The target is a ComF family protein from Streptococcus. The site considered here combines helical residues, among them Gln67, Trp71, Tyr74, Gln75, Tyr106, Arg109 and Glu119, with the loop residues Gly72, Asp73, Gly110 and Phe111. All structures and binding effects described below are computed, and none has been measured.

Target sequence: MRKSREVLCGSCQSSFLKIGKNYCPTCQKAGYSEICPDCLAWQDRGHRICHTALYRYEQNMANYFVQYKQWGDYQLRFVFAKEIKEKFKEWKGYTIVPIPVSKQRYQERGFNQVEGILEAAEISYERILQKADVEHQIGKDRRERLAMEQVFAVKGKIKVQKGVILVDDVYTTGATMELAKKVLSENGCQNIFTFSIAR

Starting design, an 82-residue minibinder: MPRINLYPIRLDPRPDEQERSVENEDYRVIVKTRRVLSSPSPDYYQVLVKVWDKKKERVVWSKSFPAYFPNILRKAQEVLDQ

A model of the two together, with the target as the first chain:
């Protein structure tokens, strides 16, 4: 970690693993040259996966998110700002929509982790989605999560030009993204793509 | 952001983690500590200082640093005053 005007303690940009050349073309899961089994399962259920990520989710990335999300080190929102700002130039004219956090997690942490990252990158976004803070999903397996009822709702009327980029911090099963896409498409949005820091 | 005096905070050296705060009309300053378990010294901590803006209802600033227990509040005050 170089000593700079950006206070990036405990992390080094070069220690994170960028998505390489061998990845699933639809979700960028590492280790594939064709569509991965997770995306095939989604397609069998009628979903269209189009997801972009910057980094592999591995031990250094997991540690980053523990410090940023769980310990709540707000300064860490800047770590990927330059790379995100550069990437999002490709989406000029799209409406950027962060996945919301529950009110309870917001009160505990003091910020929405996705919004913090977008703000650090100077990316404008719209709070189009909201999430109820009912019993959290701890203990549910992947199958139960995929069968869950819709937990997102749209705020007000959507004005979207080119389309929507849904943003979350980590993509794991795709369940969160697919639920958000469904409510947006039911409210008239088309051309919905998804992005996360890590896959 | 106005200066807020952290010295009314009382830290307890016994737990591995703790959180304390002080506030004024506009801001709450939160000081979190956690013991650095990999350190050979039992009194070495990682410290996080966060500022909550009451009007905006959000965290607006943070800084983290390591410190030995007797120095935590002095260093926290120094980083906050910058």
């Amino acid at each position: 970690m170089r000593k700079s005007r950006e206070v990036l303690c405990g992390s080094c940009q070069s220690s994170f693993l960028k998505i390489g050349k061998n990845y699933c073309p639809t979700c960028q899961k590492a280790g594939y040259s064709e569509i991965c089994p997770d995306c095939l399962a989604w397609q069998d259920r009628g979903h269209r996966i189009c997801h972009t990520a910057l980094y592999r989710y591995e031990q250094n990335m997991a540690n980053y998110f523990v410090q940023y999300k769980q310990w709540g080190d707000y300064q860490l929102r800047f770590v990927f700002a330059k790379e995100i700002k550069e990437k999002f130039k490709e989406w000029k004219g799209y409406t950027i929509v962060p996945i919301p956090v529950s009110k309870q997690r917001y009160q505990e942490r003091g910020f929405n982790q996705v919004e913090g990252i977008l703000e650090a990158a100077e990316i404008s976004y719209e709070r189009i989605l909201q999430k109820a803070d009912v019993e959290h999903q701890i203990g549910k397996d992947r199958r139960e999560r995929l069968a869950m009822e819709q937990v997102f709702a749209v705020k007000g009327k959507i004005k979207v030009q080119k389309g929507v980029i849904l943003v979350d911090d980590v993509y794991t099963t795709g369940a969160t993204m697919e639920l958000a896409k469904k409510v947006l498409s039911e409210n008239g949005c088309q051309n919905i793509f998804t992005f996360s820091i890590a896959r | 952001m106005p200066r807020i005096n952290l010295y009314p905070i009382r830290l307890d050296p016994r737990p591995d983690e703790q959180e304390r705060s002080v506030e004024n009309e506009d801001y709450r300053v939160i000081v979190k500590t956690r013991r650095v378990l990999s350190s050979p010294s039992p009194d070495y901590y990682q410290v996080l200082v966060k500022v909550w803006d009451k009007k905006k209802e959000r965290v607006v600033w943070s800084k983290s640093f390591p410190a030995y227990f007797p120095n935590i509040l002095r260093k926290a005050q120094e980083v906050l005053d910058q």

The binder meets the target with its second, third and fourth β-strands. Its Lys32, Arg34, Gln46 and Leu48 gather around target Trp71, while its Glu57, Arg58, Val59 and Ser62 run along the surface formed by target Tyr106, Gly110, Phe111, Tyr74 and Asp73. Each step mutates the best design so far, initially this one.

Step 1. Carrying Leu48Asn, the binder is predicted to be greatly impaired in binding relative to the starting design. Leu48, on the binder's third strand, rests against target Trp71 and Asp73, whereas the variant cannot be placed reliably on the target. A polar amide is probably a poor substitute for hydrocarbon beside the indole ring. Leu48 stays.

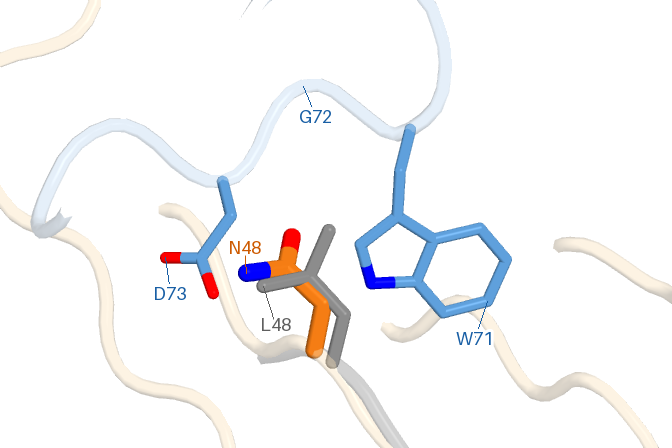
Leu48Asn beside target Trp71, Gly72 and Asp73, with the old side chain in gray, the new one in orange and target residues in blue. Only one of the repeated predictions is pictured each time, with dashes for its possible hydrogen bonds; the text follows the consensus of the predictions, so the two can differ.

Step 2. Predicted affinity after Glu57Asn+Ser62Lys+Lys63Val stands far below that of the best design so far. On the binder's fourth strand, Glu57 hydrogen-bonds through its backbone to target Tyr106, and Lys63 has no persistent partner. Binder Ser62 hydrogen-bonds to target Asp73 and the backbone of Tyr74 and Gln75. No dependable binding mode emerges for the variant. A long lysine may not fit where the small hydroxyl sits, although its effect cannot be separated from the others. None is kept.

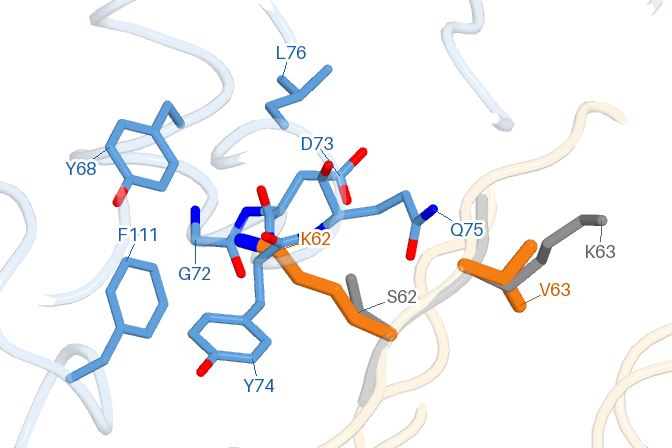
Ser62Lys and Lys63Val laid onto the earlier design's pose, near target Asp73, Tyr74 and Gln75.

Step 3. The computed affinity of the Val59Ile variant, set against the best design so far, comes out about even. Like valine, isoleucine at this fourth-strand position lies against target Tyr74, Gly110 and Phe111 and makes a backbone-to-backbone hydrogen bond with Gly110. The patch seems to accept an extra methylene without rewarding it. Binder Lys50 loses its hydrogen bond to the backbone of target Arg109, at no evident cost. Val59 is retained.

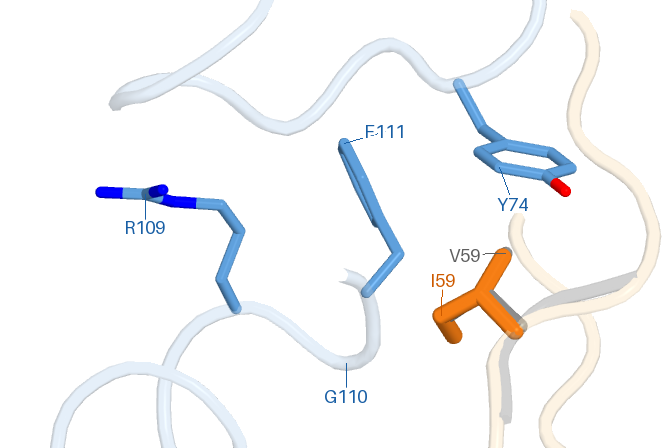
Val59Ile with target Tyr74, Arg109, Gly110 and Phe111.

Step 4. The Pro40Arg+Trp52Tyr+Val60Ile variant is expected to leave the binder about as able to bind the target as before. Binder position 40, in a loop, makes no lasting contact with either side chain. On the third strand, binder Trp52 leans on target Gly110, which the smaller tyrosine only grazes. Binder Val60 brushes target Tyr74, and isoleucine also brushes Arg77. These peripheral changes may each be minor or may offset one another, and they are not carried forward.

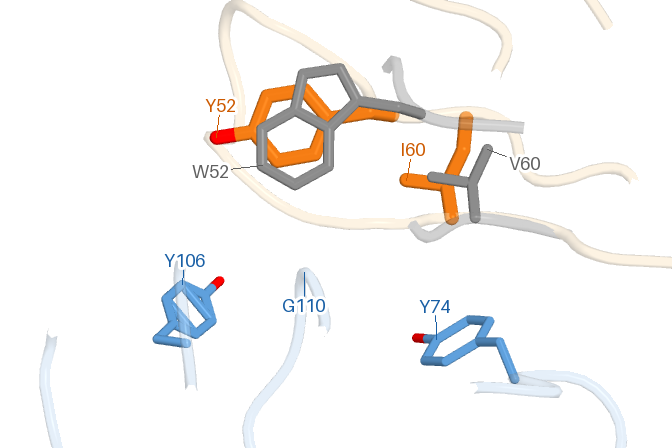
Trp52Tyr and Val60Ile near target Tyr74, Tyr106 and Gly110.

Step 5. Val60Ile+Ser62Thr+Lys63Arg in the binder, when compared with the best design so far, produces tighter predicted binding. Binder Ile60 remains marginal to target Tyr74. Binder Thr62 preserves the serine's hydrogen bonds to target Asp73 and the backbone of Tyr74 and Gln75, while adding a methyl group. Binder Arg63 reaches target Gln75, which the lysine did not, although it also approaches the like charge of target Arg2.

Elsewhere, binder Leu48 gains contact with target Gly72 and binder Ser64 forms a hydrogen bond to target Trp71, while the bond from binder Lys50 to target Arg109 disappears. The fourth strand may be seated better, but no single mutation can be credited. All three are carried forward.

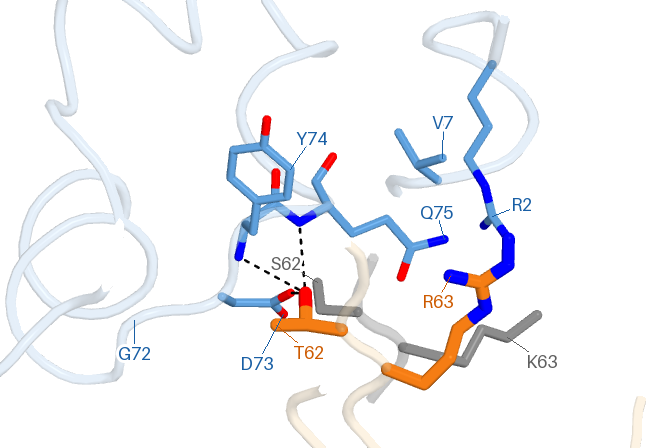
Ser62Thr and Lys63Arg with target Arg2, Asp73, Tyr74 and Gln75.

Step 6. The predicted affinity conferred by Trp61Thr trails that of the best design so far by a wide margin. Binder Trp61 has only glancing contact with target Arg2 and Tyr74, yet the variant has no well-defined position on the target. Direct contacts hardly explain so large an effect. The bulky ring may instead support the binder's fold and hold the fourth strand in place. Trp61 stays.

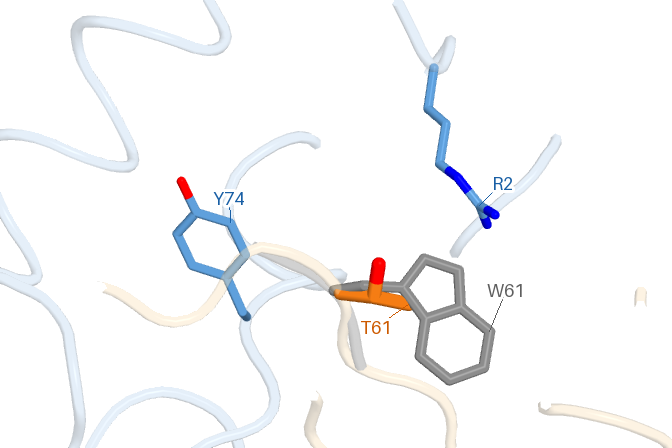
Trp61Thr laid onto the earlier design's pose, near target Arg2 and Tyr74.

Step 7. Carrying Lys75Glu, the binder is predicted to be improved in binding over the best design so far. This position lies on the binder's helix, and neither side chain makes sustained contact with the target. The contacts therefore offer no explanation, though the charge reversal could act through the fold or through longer-range electrostatics. Glu75 is carried forward.

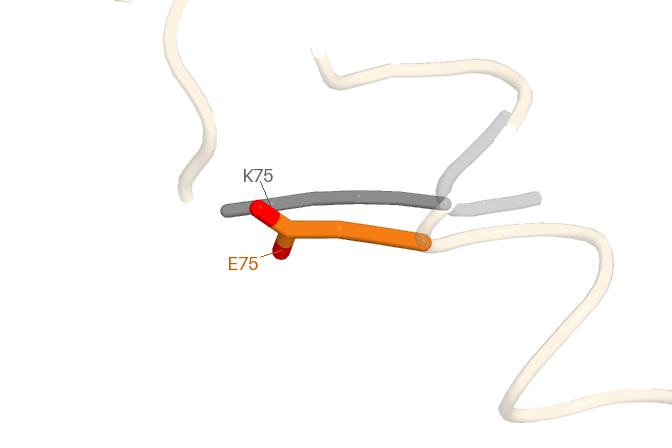
Lys75Glu, with no target residue close enough to be drawn.

Step 8. Modelled affinity after Thr33Leu stands roughly level with that of the best design so far. On the binder's second strand, threonine and leucine alike only skim target Trp71. Side chains alternate sides along a strand, so this one probably points away from the face that binder Lys32 and Arg34 present to the ring. Thr33 is retained.

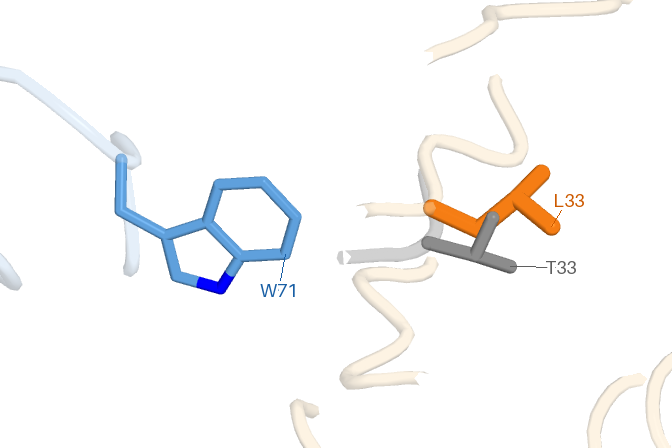
Thr33Leu near target Trp71.

Step 9. The computed affinity of the Glu17Arg variant, set against the best design so far, comes out ahead. Position 17, on the binder's first strand, has no stable target partner before or after, so the contacts again leave the gain unexplained. The charge moves in the opposite direction to that in Lys75Glu, which argues against a simple preference in net charge. Arg17 is carried forward.

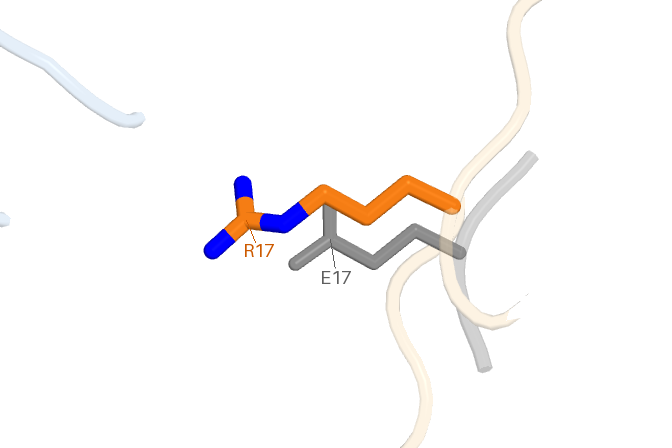
Glu17Arg, with no target residue near enough to be shown.

Step 10. The Arg34Ile+Thr62Asn+Ser64Asn variant is expected to leave the binder far less able to bind the target. Binder Arg34 hydrogen-bonds to target Gln67 and lies against Trp71. Binder Thr62 engages target Asp73, Tyr74 and Gln75, and binder Ser64 hydrogen-bonds to target Trp71. The variant yields no trustworthy complex. Isoleucine cannot supply the arginine's hydrogen bond, and the amides differ from hydroxyls in reach and geometry, so any of the three could be responsible. All are discarded.

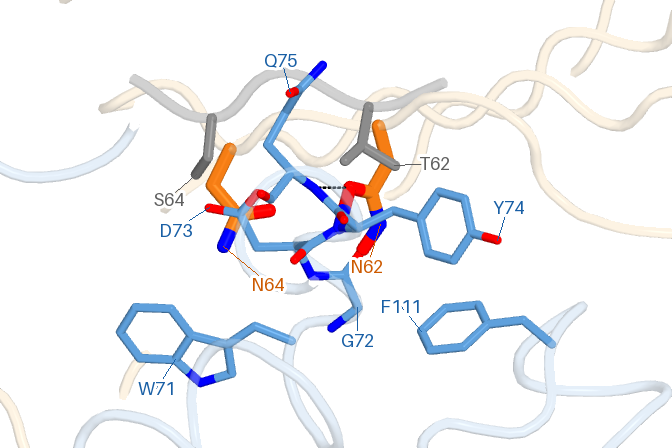
Thr62Asn and Ser64Asn with target Trp71, Asp73, Tyr74 and Gln75.

Step 11. Leu48Val in the binder, when compared with the best design so far, produces much looser predicted binding. Binder Leu48 now covers target Trp71, Gly72 and Asp73, and with valine the docking becomes uncertain. Valine is nonpolar but shorter, whereas the asparagine tried earlier is similar in shape to leucine but polar. Together they suggest that this position needs both reach and hydrophobicity. Leu48 stays.

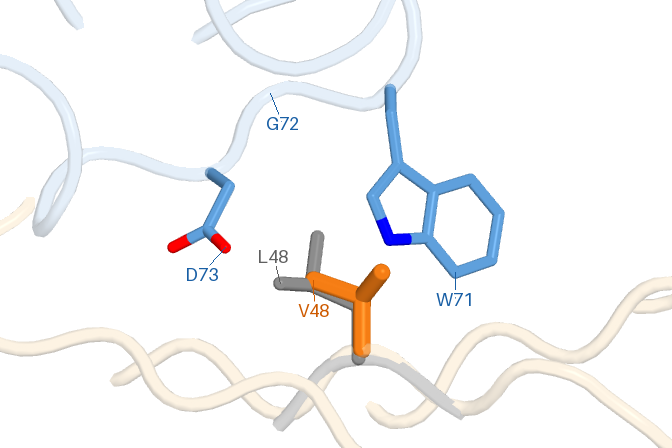
Leu48Val laid onto the earlier design's pose, beside target Trp71, Gly72 and Asp73.

Step 12. The predicted affinity conferred by Lys32Ile falls far short of that of the best design so far. Binder Lys32 lays its aliphatic chain against target Trp71 and hydrogen-bonds to that residue's backbone. Isoleucine keeps the nonpolar contact but cannot make the bond. The contacts of binder Leu48 with target Gly72 and of binder Ser64 with target Trp71 also vanish, suggesting that the lysine helps position its neighbors. Lys32 is retained.

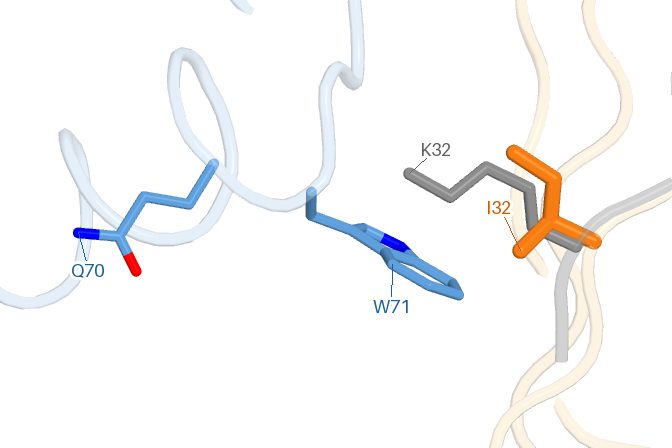
Lys32Ile with target Gln70 and Trp71.

Step 13. Carrying Lys32Leu, the binder is predicted to be severely impaired in binding relative to the best design so far. Leucine lacks the lysine's hydrogen bond and scarcely reaches target Trp71. Binder Leu48 again loses target Gly72, binder Ser64 switches its hydrogen bond from target Trp71 to Asp73, and binder Lys50 regains the backbone of target Arg109. These new bonds evidently do not compensate. Both substitutions at position 32 remove the amine, which points to its importance. Lys32 stays.

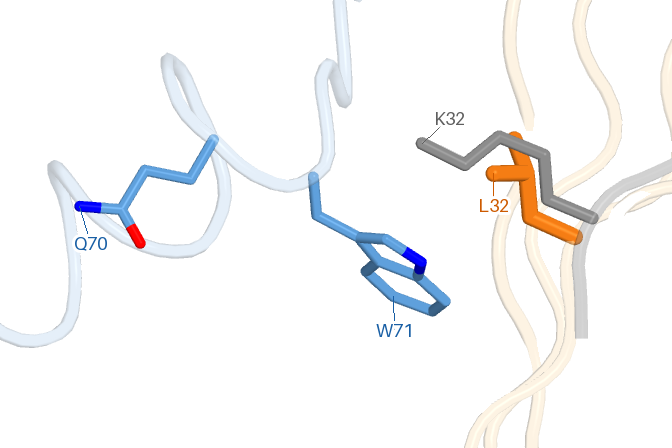
Lys32Leu with target Gln70 and Trp71.

Step 14. Computed affinity after Ser64Ile stands far below that of the best design so far. Binder Ser64 hydrogen-bonds to target Trp71, and with isoleucine no convincing bound arrangement is found. The starting design docks without this bond, so crowding by the branched side chain may matter as well as loss of the hydroxyl. That would also fit the earlier variant containing the larger Asn64. Ser64 is retained.

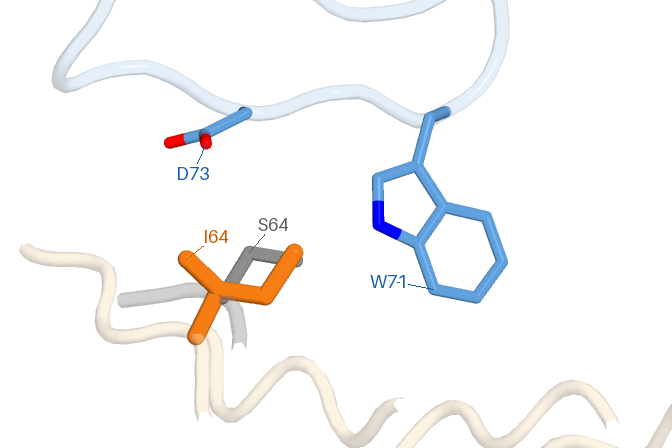
Ser64Ile near target Trp71 and Asp73.

Step 15. The predicted affinity of the Val59Thr variant, set against the best design so far, comes out far behind. Threonine keeps the valine's contacts with target Tyr74 and Gly110, including the backbone pairing, but loses Phe111. It adds a hydrogen bond to the backbone of target Gly110, and binder Lys50 again bonds to that of target Arg109. Since isoleucine is tolerated here, the likely problem is a hydroxyl replacing a methyl in an aromatic patch, a cost the extra bonds do not repay. Val59 stays.

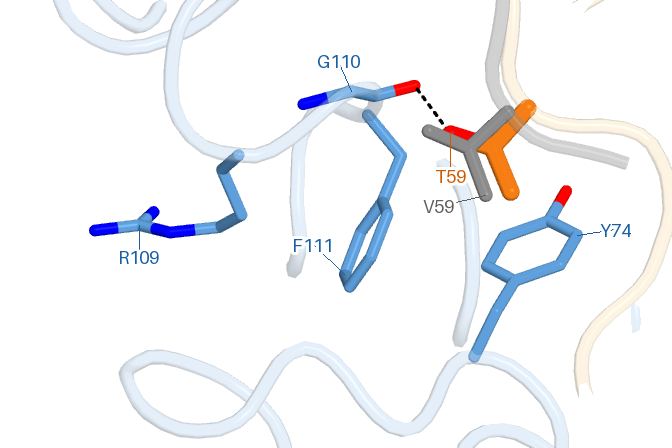
Val59Thr with target Tyr74, Arg109, Gly110 and Phe111.

The best design overall is that of step 9, which carries Glu17Arg+Val60Ile+Ser62Thr+Lys63Arg+Lys75Glu. It is predicted to bind far better than the starting design, and its interface is modelled with confidence. In this complex, binder Arg63 also hydrogen-bonds to target Gln75.

Final design: MPRINLYPIRLDPRPDRQERSVENEDYRVIVKTRRVLSSPSPDYYQVLVKVWDKKKERVIWTRSFPAYFPNILREAQEVLDQ

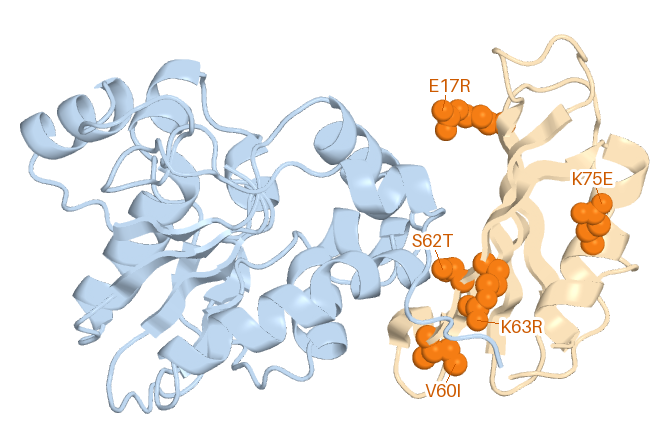
The whole final complex, with the target in pale blue, the binder in pale orange and side chains that differ from the start as orange spheres.

The predictions favor a binder that surrounds target Trp71 with well-matched side chains: a lysine at position 32 that reaches the target backbone, a full-length nonpolar leucine at 48 and a small hydroxyl at 64. Binder Arg34 adds a hydrogen bond to target Gln67, although it is not tested alone. Along the fourth strand, they favor valine or isoleucine at 59 against target Tyr74 and Phe111, and a retained Trp61. Serine or threonine at 62 suits target Asp73 and the adjoining backbone, with Thr62 and Arg63 favored as part of a set with Ile60. Binder Arg58, never varied, supplies a salt bridge to target Glu119.

Away from the interface, binder Arg17 and Glu75 are favored for reasons the contacts do not reveal. The changes to avoid are polar residues at 48 or 59, a shorter side chain at 48, a purely aliphatic one at 32, loss of the ring at 61, and added bulk at 64 and possibly 62. In these models, extra hydrogen bonds do not make up for a poorer fit against the target's aromatic residues.